Interviewer: The target is a YbjN domain-containing protein.

Its sequence is: METFAEVRKHIMDLYELRIDEPFIISFEYPIADNDRRQSIFLAELETADGRRVLRVETPVAPLSDLDAEKCLRINLTQRVGYIAVGDLEGVPYIKMCENLPYAFVGEEELDYTIRNVATTADKMEQFLEPGEDIA

The starting minibinder is: RKFDSAEEVKRWYKMQSRLRQFAQEQLENLELTEAERRQLEAVVRDFEKFEREYLAYRRSGGRLRHLFRKKR

A model of the two together, with the target as the first chain:
Amino acid sequence: METFAEVRKHIMDLYELRIDEPFIISFEYPIADNDRRQSIFLAELETADGRRVLRVETPVAPLSDLDAEKCLRINLTQRVGYIAVGDLEGVPYIKMCENLPYAFVGEEELDYTIRNVATTADKMEQFLEPGEDIA
Amino acid sequence: RKFDSAEEVKRWYKMQSRLRQFAQEQLENLELTEAERRQLEAVVRDFEKFEREYLAYRRSGGRLRHLFRKKR
Repeated sequence: METFAEVRKHIMDLYELRIDEPFIISFEYPIADNDRRQSIFLAELETADGRRVLRVETPVAPLSDLDAEKCLRINLTQRVGYIAVGDLEGVPYIKMCENLPYAFVGEEELDYTIRNVATTADKMEQFLEPGEDIA
Repeated sequence: RKFDSAEEVKRWYKMQSRLRQFAQEQLENLELTEAERRQLEAVVRDFEKFEREYLAYRRSGGRLRHLFRKKR
């Protein structure tokens, strides 16, 4: 795929769009057989020298009470996706992100990237949910 | 790191323990190089070290103060 419009067309064949703007779309990725869904955002970005990049993003959890250094160290073990921090409505938020140069945006490559980012983010979120108190 | 209150250290302990569990799942389920495995294992060991220190503080009924910032 060479344009964001082509990316949008591909995504619309698979998912129902929640956000649908010229260079930003979003949808809910279904997680397994349960009712969990992971919000996925796709956006077109541009480097300083005019190269286009497809950004894949998904929110994970608020940064509060997490060791950011340890999160960065976990990044080194990932093959697809990286953990980053950005603001979500003024709150520091952990996101999982990936950047694809348009030269590498094939249907299979994008689908693989979406699946890996969505499932890893969902898994991390499940571990970060409140659980049994440890004495 | 040093903490200012029992509530603060308890929150940190809970969240770091959850992040450790995620790191351990990654160790068990990812194919890692030897260098990557050693680094992630070191991350897990650091979490476990803190968890042991916190539990020792809890078992002391709060008498062990090494986790807390001194006043002034």

Every structure and outcome we discuss is inferred by computation, not measured.

The first mutant changes binder Arg18 to Asn and Arg58 to Tyr. Arg18 lies against target Phe127, Leu128 and Pro130, while Arg58 only grazes target Ala135. How does it fare?

Designer: It ranks worse, so the start remains the working design. No reliable bound structure emerges, but Asn may be too short to cover the surface that Arg18 reaches.

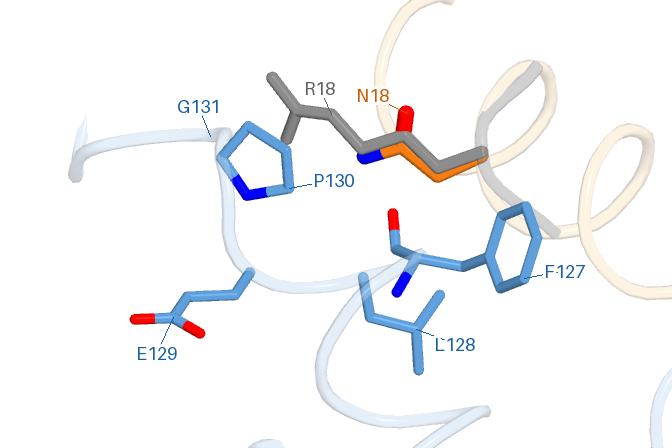
Binder Arg18 to Asn near target Phe127, Leu128 and Pro130, with the old side chain gray, the new one orange and target residues blue. Dashes in these pictures mark polar contacts in a single prediction; the description keeps to bonds found in a majority of the models.

Interviewer: What about binder Trp12 to Tyr with Gln16 to Lys? Trp12 covers the target loop of Asp65, Leu66 and Asp67, and Gln16 hydrogen-bonds to its backbone.

Designer: That pair is predicted to be very damaging, and the binder's placement becomes uncertain. Tyr offers a smaller ring, and Lys cannot accept hydrogen bonds as Gln can, so either might disturb the fit.

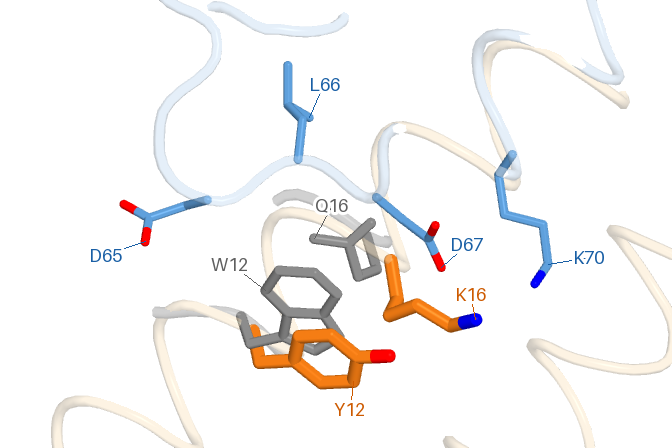
Binder Trp12 to Tyr and Gln16 to Lys, overlaid on the earlier pose beside target Asp65, Leu66 and Asp67.

Interviewer: Take binder Glu25 to Trp and Ala42 to Ile. Glu25 touches target Phe127 and forms a salt bridge with Lys123. Ala42, on the binder's second helix, has no steady partner.

Designer: This mutant ranks far better and becomes the working design. Trp25 rests on target Lys123 and Phe127, and Ile42 reaches target Arg73. Added nonpolar contact plausibly outweighs the lost salt bridges, including one from binder Lys14 to target Asp133, though neither swap can be credited alone.

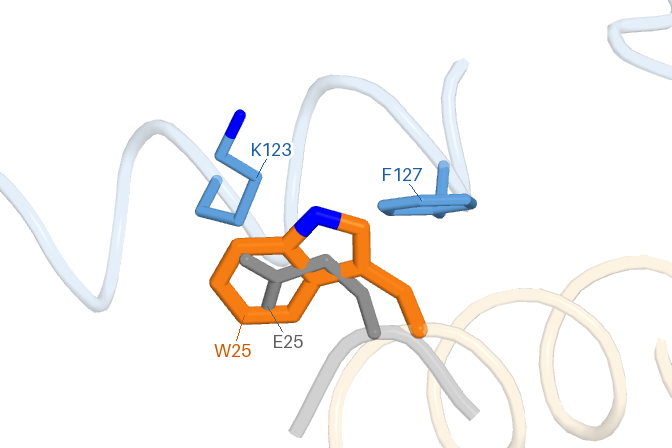
Binder Glu25 to Trp beside target Lys123 and Phe127.

Interviewer: From there, binder Trp12 to His comes with Leu32 to Tyr. Trp12 sits on the target's Asp65 loop, and Leu32, between the binder's helices, meets target Thr77.

Designer: The ranking falls sharply. Tyr32 still meets Thr77, but His12 engages only Asp65, hydrogen-bonding to its backbone. Leaving target Leu66 and Asp67 without the large ring probably contributes.

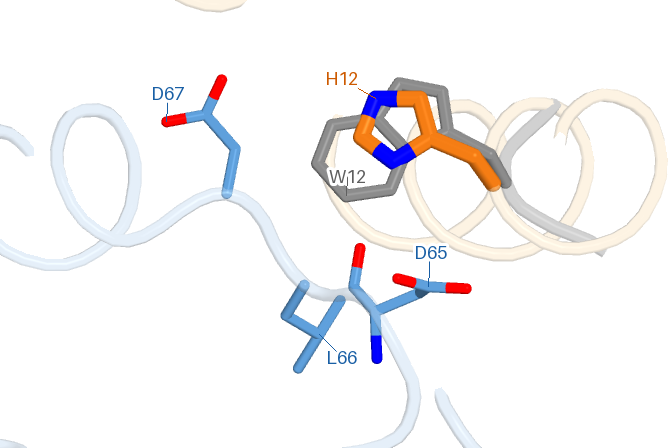
Binder Trp12 to His beside target Asp65, Leu66 and Asp67.

Interviewer: And binder Trp12 to His with Leu40 to Gln? Leu40 leans on Ile74 and Thr77 in a target helix.

Designer: They are predicted to diminish binding. His12 hydrogen-bonds to target Asp65, while Gln40 keeps Thr77 and bonds to the backbone of target Arg73, but loses Ile74. The new polar contacts apparently fail to repay the lost packing.

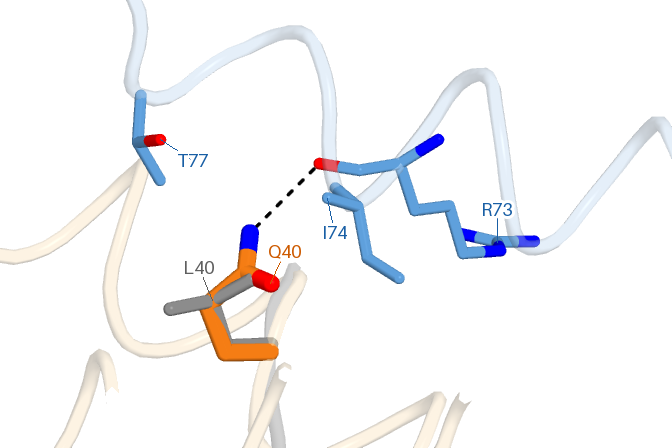
Binder Leu40 to Gln near target Arg73, Ile74 and Thr77.

Interviewer: Suppose the swap facing that same loop is binder Trp12 to Phe, alongside Gln21 to Asp. Gln21 touches target Phe127.

Designer: That ranks worse than the working design. Asp21 stays against Phe127, but Phe12 contacts only target Asp65, suggesting that a single aromatic ring is too small to span the loop.

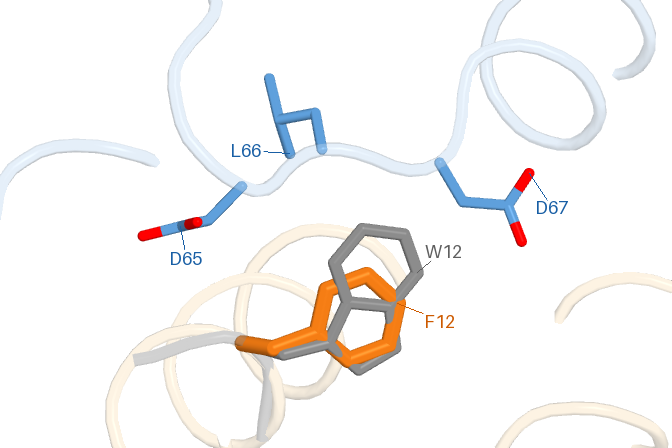
Binder Trp12 to Phe beside target Asp65, Leu66 and Asp67.

Interviewer: On the binder's second helix, Gln39 hydrogen-bonds to target Arg73, and Asp46 pairs with target Lys70. What follows from Gln39 to Trp and Asp46 to Glu?

Designer: Predicted binding is greatly diminished, with no dependable pose. Trp lacks the amide oxygen that suits Arg73, and Glu, despite keeping the charge, may hold it too far out.

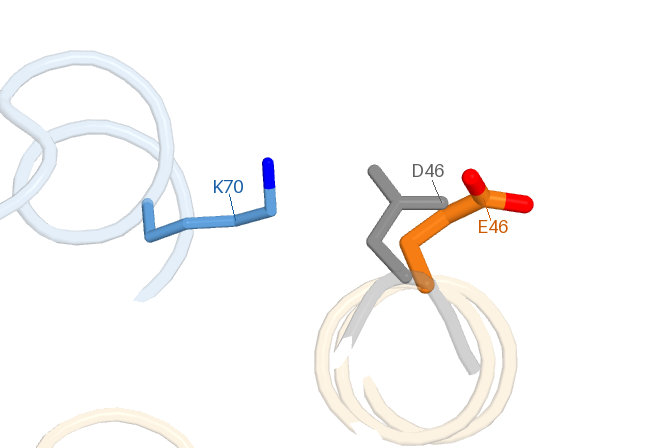
Binder Asp46 to Glu, overlaid on the earlier pose beside target Lys70.

Interviewer: Consider binder Leu19 to Arg and Leu40 to Lys. Leu19 nestles among target Leu66, Lys70, Cys71 and Ile74, and Leu40 adjoins Ile74 and Thr77.

Designer: The mutant ranks far worse and cannot be placed with confidence. Both swaps put positive charge against largely nonpolar surface near target Lys70 and Arg73, where shedding water is likely costly.

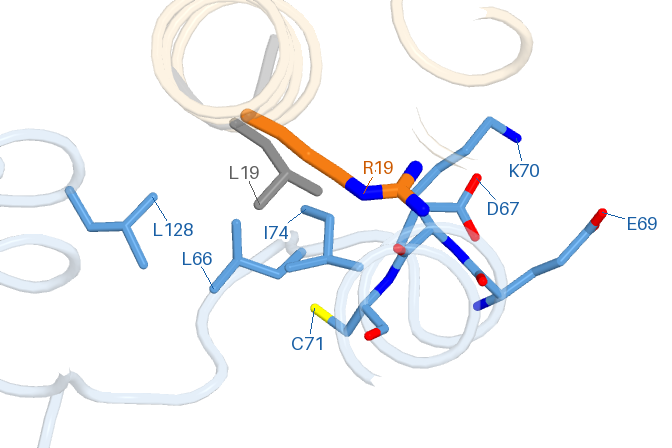
Binder Leu19 to Arg, overlaid on the earlier pose among target Leu66, Lys70, Cys71 and Ile74.

Interviewer: How about binder Trp12 to Asn, at the target's Asp65 loop, with Ile42 to Gln, where Ile lies along target Arg73?

Designer: Together they are predicted to be severely damaging. The new contacts are unresolved, though trading two hydrophobic side chains for amides presumably sacrifices packing.

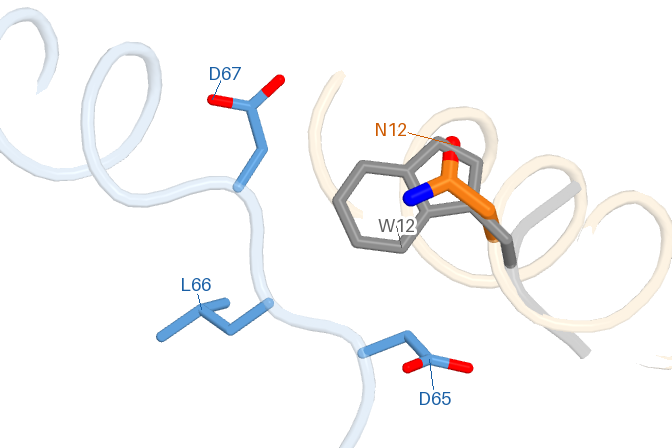
Binder Trp12 to Asn near target Asp65, Leu66 and Asp67.

Interviewer: Binder Ile42 and Val43 both touch target Arg73, and Val43 also meets Lys70. What do Ile42 to Asp and Val43 to Gln do?

Designer: They rank much worse. Asp42 finds no lasting contact, even with an arginine nearby, and Gln43 merely brushes Lys70 and Arg73. These positions seem to use the hydrocarbon stems of those target residues more than their charged tips.

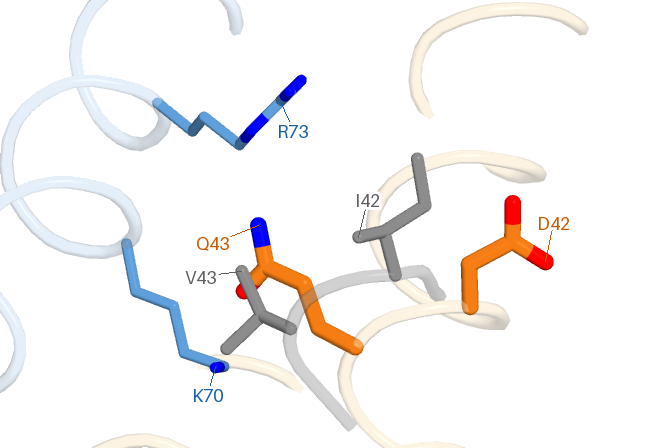
Binder Ile42 to Asp and Val43 to Gln beside target Lys70 and Arg73.

Interviewer: Another mutant combines binder Glu36 to Tyr with Val43 to Tyr. Val43 faces those same stems, while Glu36 touches target Leu76 and Thr77 and forms a salt bridge with Arg79.

Designer: This is predicted to diminish binding steeply, leaving no trustworthy arrangement. Tyr36 cannot supply the negative charge, and Tyr43 may be too bulky for its place.

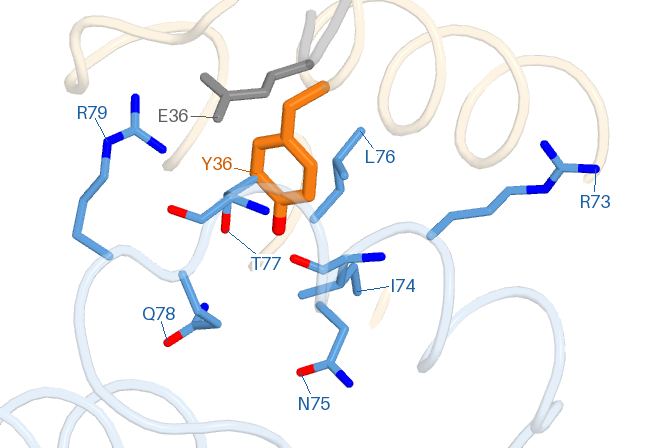
Binder Glu36 to Tyr, overlaid on the earlier pose near target Leu76, Thr77 and Arg79.

Interviewer: What of binder Arg18 to Trp and Leu19 to Ile? In the working design, Arg18 touches target Leu128, hydrogen-bonds to the backbone of Glu129 and Pro130, and pairs with Asp133. Leu19 sits between target Leu66 and Ile74.

Designer: That ranks far worse, and the pose is unclear. Trp cannot reproduce arginine's polar network, and Ile branches closer to the backbone than Leu, so either chemistry or shape could be responsible.

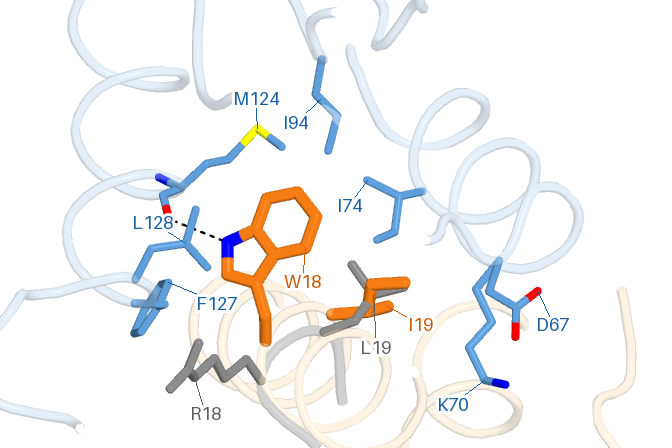
Binder Arg18 to Trp and Leu19 to Ile near target Lys70, Ile74, Phe127 and Leu128.

Interviewer: Now binder Trp12 to Asn is paired with Phe22 to Ile. Trp12 spans the target's Asp65 loop, and Phe22 fits among target Ile74, Lys123, Met124 and Phe127.

Designer: The predicted damage is large, with no settled complex. Ile may fill the space between the target helices less well, but Asn12 also appears in another heavily penalized mutant, so Ile22's share is unknown.

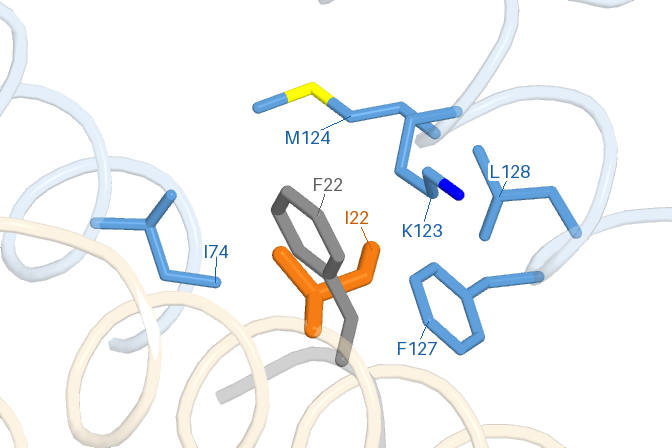
Binder Phe22 to Ile among target Ile74, Lys123, Met124 and Phe127.

Interviewer: And binder Gln21 to Asp with Ala35 to Glu? Gln21 rests on target Phe127, and Ala35 just skims target Leu76.

Designer: These swaps are predicted to be advantageous, and both enter the working design. The contacts stay essentially the same and don't explain the gain. The result does hint that Phe12 was the liability in the earlier mutant carrying Asp21.

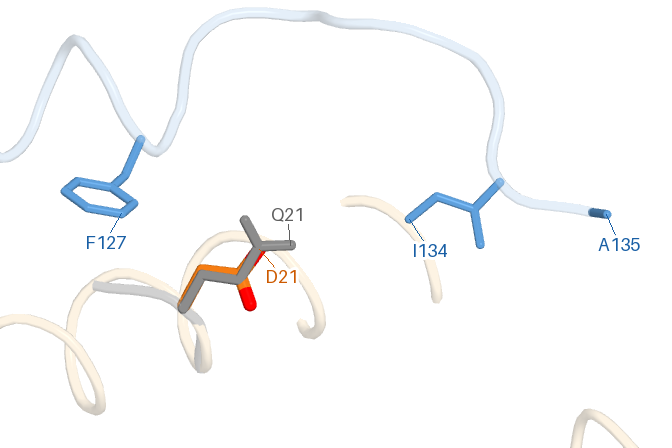
Binder Gln21 to Asp near target Phe127, Ile134 and Ala135.

Interviewer: On that background come binder Thr33 to Asp and Glu36 to Asp. Thr33, in the connecting loop, hardly reaches target Arg79, whereas Glu36 pairs with it and touches target Leu76 and Thr77.

Designer: The mutant ranks worse. Both aspartates form salt bridges with Arg79, but the shorter Asp36 loses Leu76. Reach may matter more here than an extra charge pair, although contacts also shift along the binder's first helix.

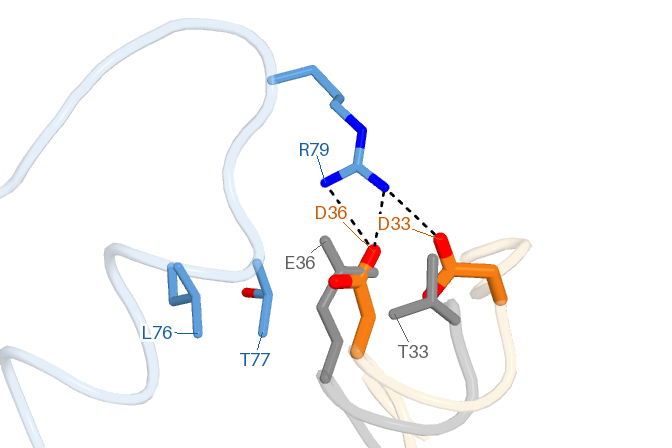
Binder Thr33 to Asp and Glu36 to Asp beside target Leu76, Thr77 and Arg79.

Interviewer: What happens with binder Leu19 to Lys and Phe22 to Trp? Both original residues touch target Ile74, with Leu19 extending to target Leu66 and Phe22 to target Met124 and Phe127.

Designer: Binding is predicted to diminish greatly, and no convincing pose remains. Burying lysine's charge is a likely cost, as with arginine there, and the larger Trp might add crowding.

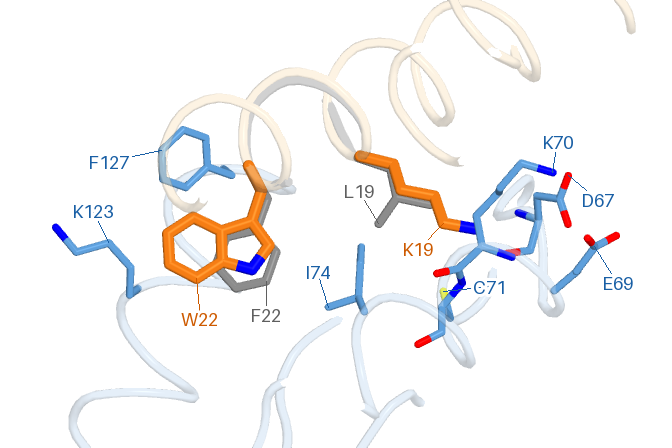
Binder Leu19 to Lys and Phe22 to Trp, overlaid on the earlier pose near target Lys70, Cys71, Ile74 and Phe127.

Interviewer: Take binder Glu36 to Ile and Val43 to Ile. Glu36 has its salt bridge to target Arg79, and Val43 lies against target Lys70 and Arg73.

Designer: That ranks worse, so the working design stands. Ile43 adds contact with target Ile74, and Ile36 retains target Leu76 and Thr77. However, Arg79 loses both the salt bridge and its hydrogen bond to the backbone of binder Glu31, which probably outweighs the added packing.

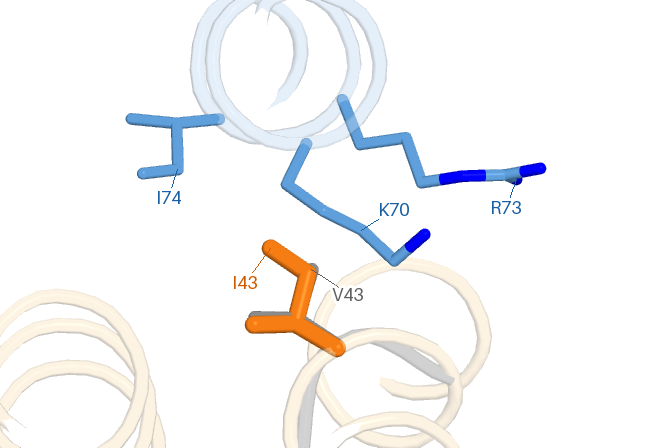
Binder Val43 to Ile beside target Lys70, Arg73 and Ile74.

Interviewer: Which design is best overall?

Designer: The one carrying Gln21 to Asp, Glu25 to Trp, Ala35 to Glu and Ala42 to Ile. It ranks far better than the start and has a confidently predicted interface.

Its sequence is: RKFDSAEEVKRWYKMQSRLRDFAQWQLENLELTEEERRQLEIVVRDFEKFEREYLAYRRSGGRLRHLFRKKR

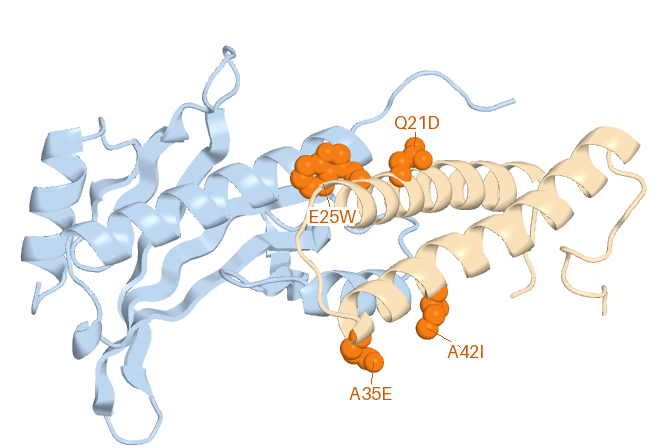
The whole final complex, with the target pale blue, the binder pale orange and side chains that differ from the start as orange spheres.

Interviewer: So what does this target want from a binder?

Designer: The predictions favor a hydrophobic center with polar contacts around it. On the binder's first helix, that means a broad Trp12 over the target's Asp65 loop, Leu19 and Phe22 around target Ile74, and Trp25 against target Lys123 and Phe127. Binder Gln16 supplies hydrogen bonds to the loop's backbone, and the long Arg18 reaches target Leu128 and Pro130.

On the second helix, they favor aliphatic Leu40, Ile42 and Val43 along the target helix bearing Lys70, Arg73 and Ile74. Around these, binder Glu36 pairs with target Arg79, Gln39 with target Arg73, and Asp46 with target Lys70.

They disfavor smaller residues at binder position 12, positive charge at 19 or 40, polar replacements at 42 and 43, and shortening or removing the acid at 36. Because the swaps come in pairs, each preference for a single position remains an inference.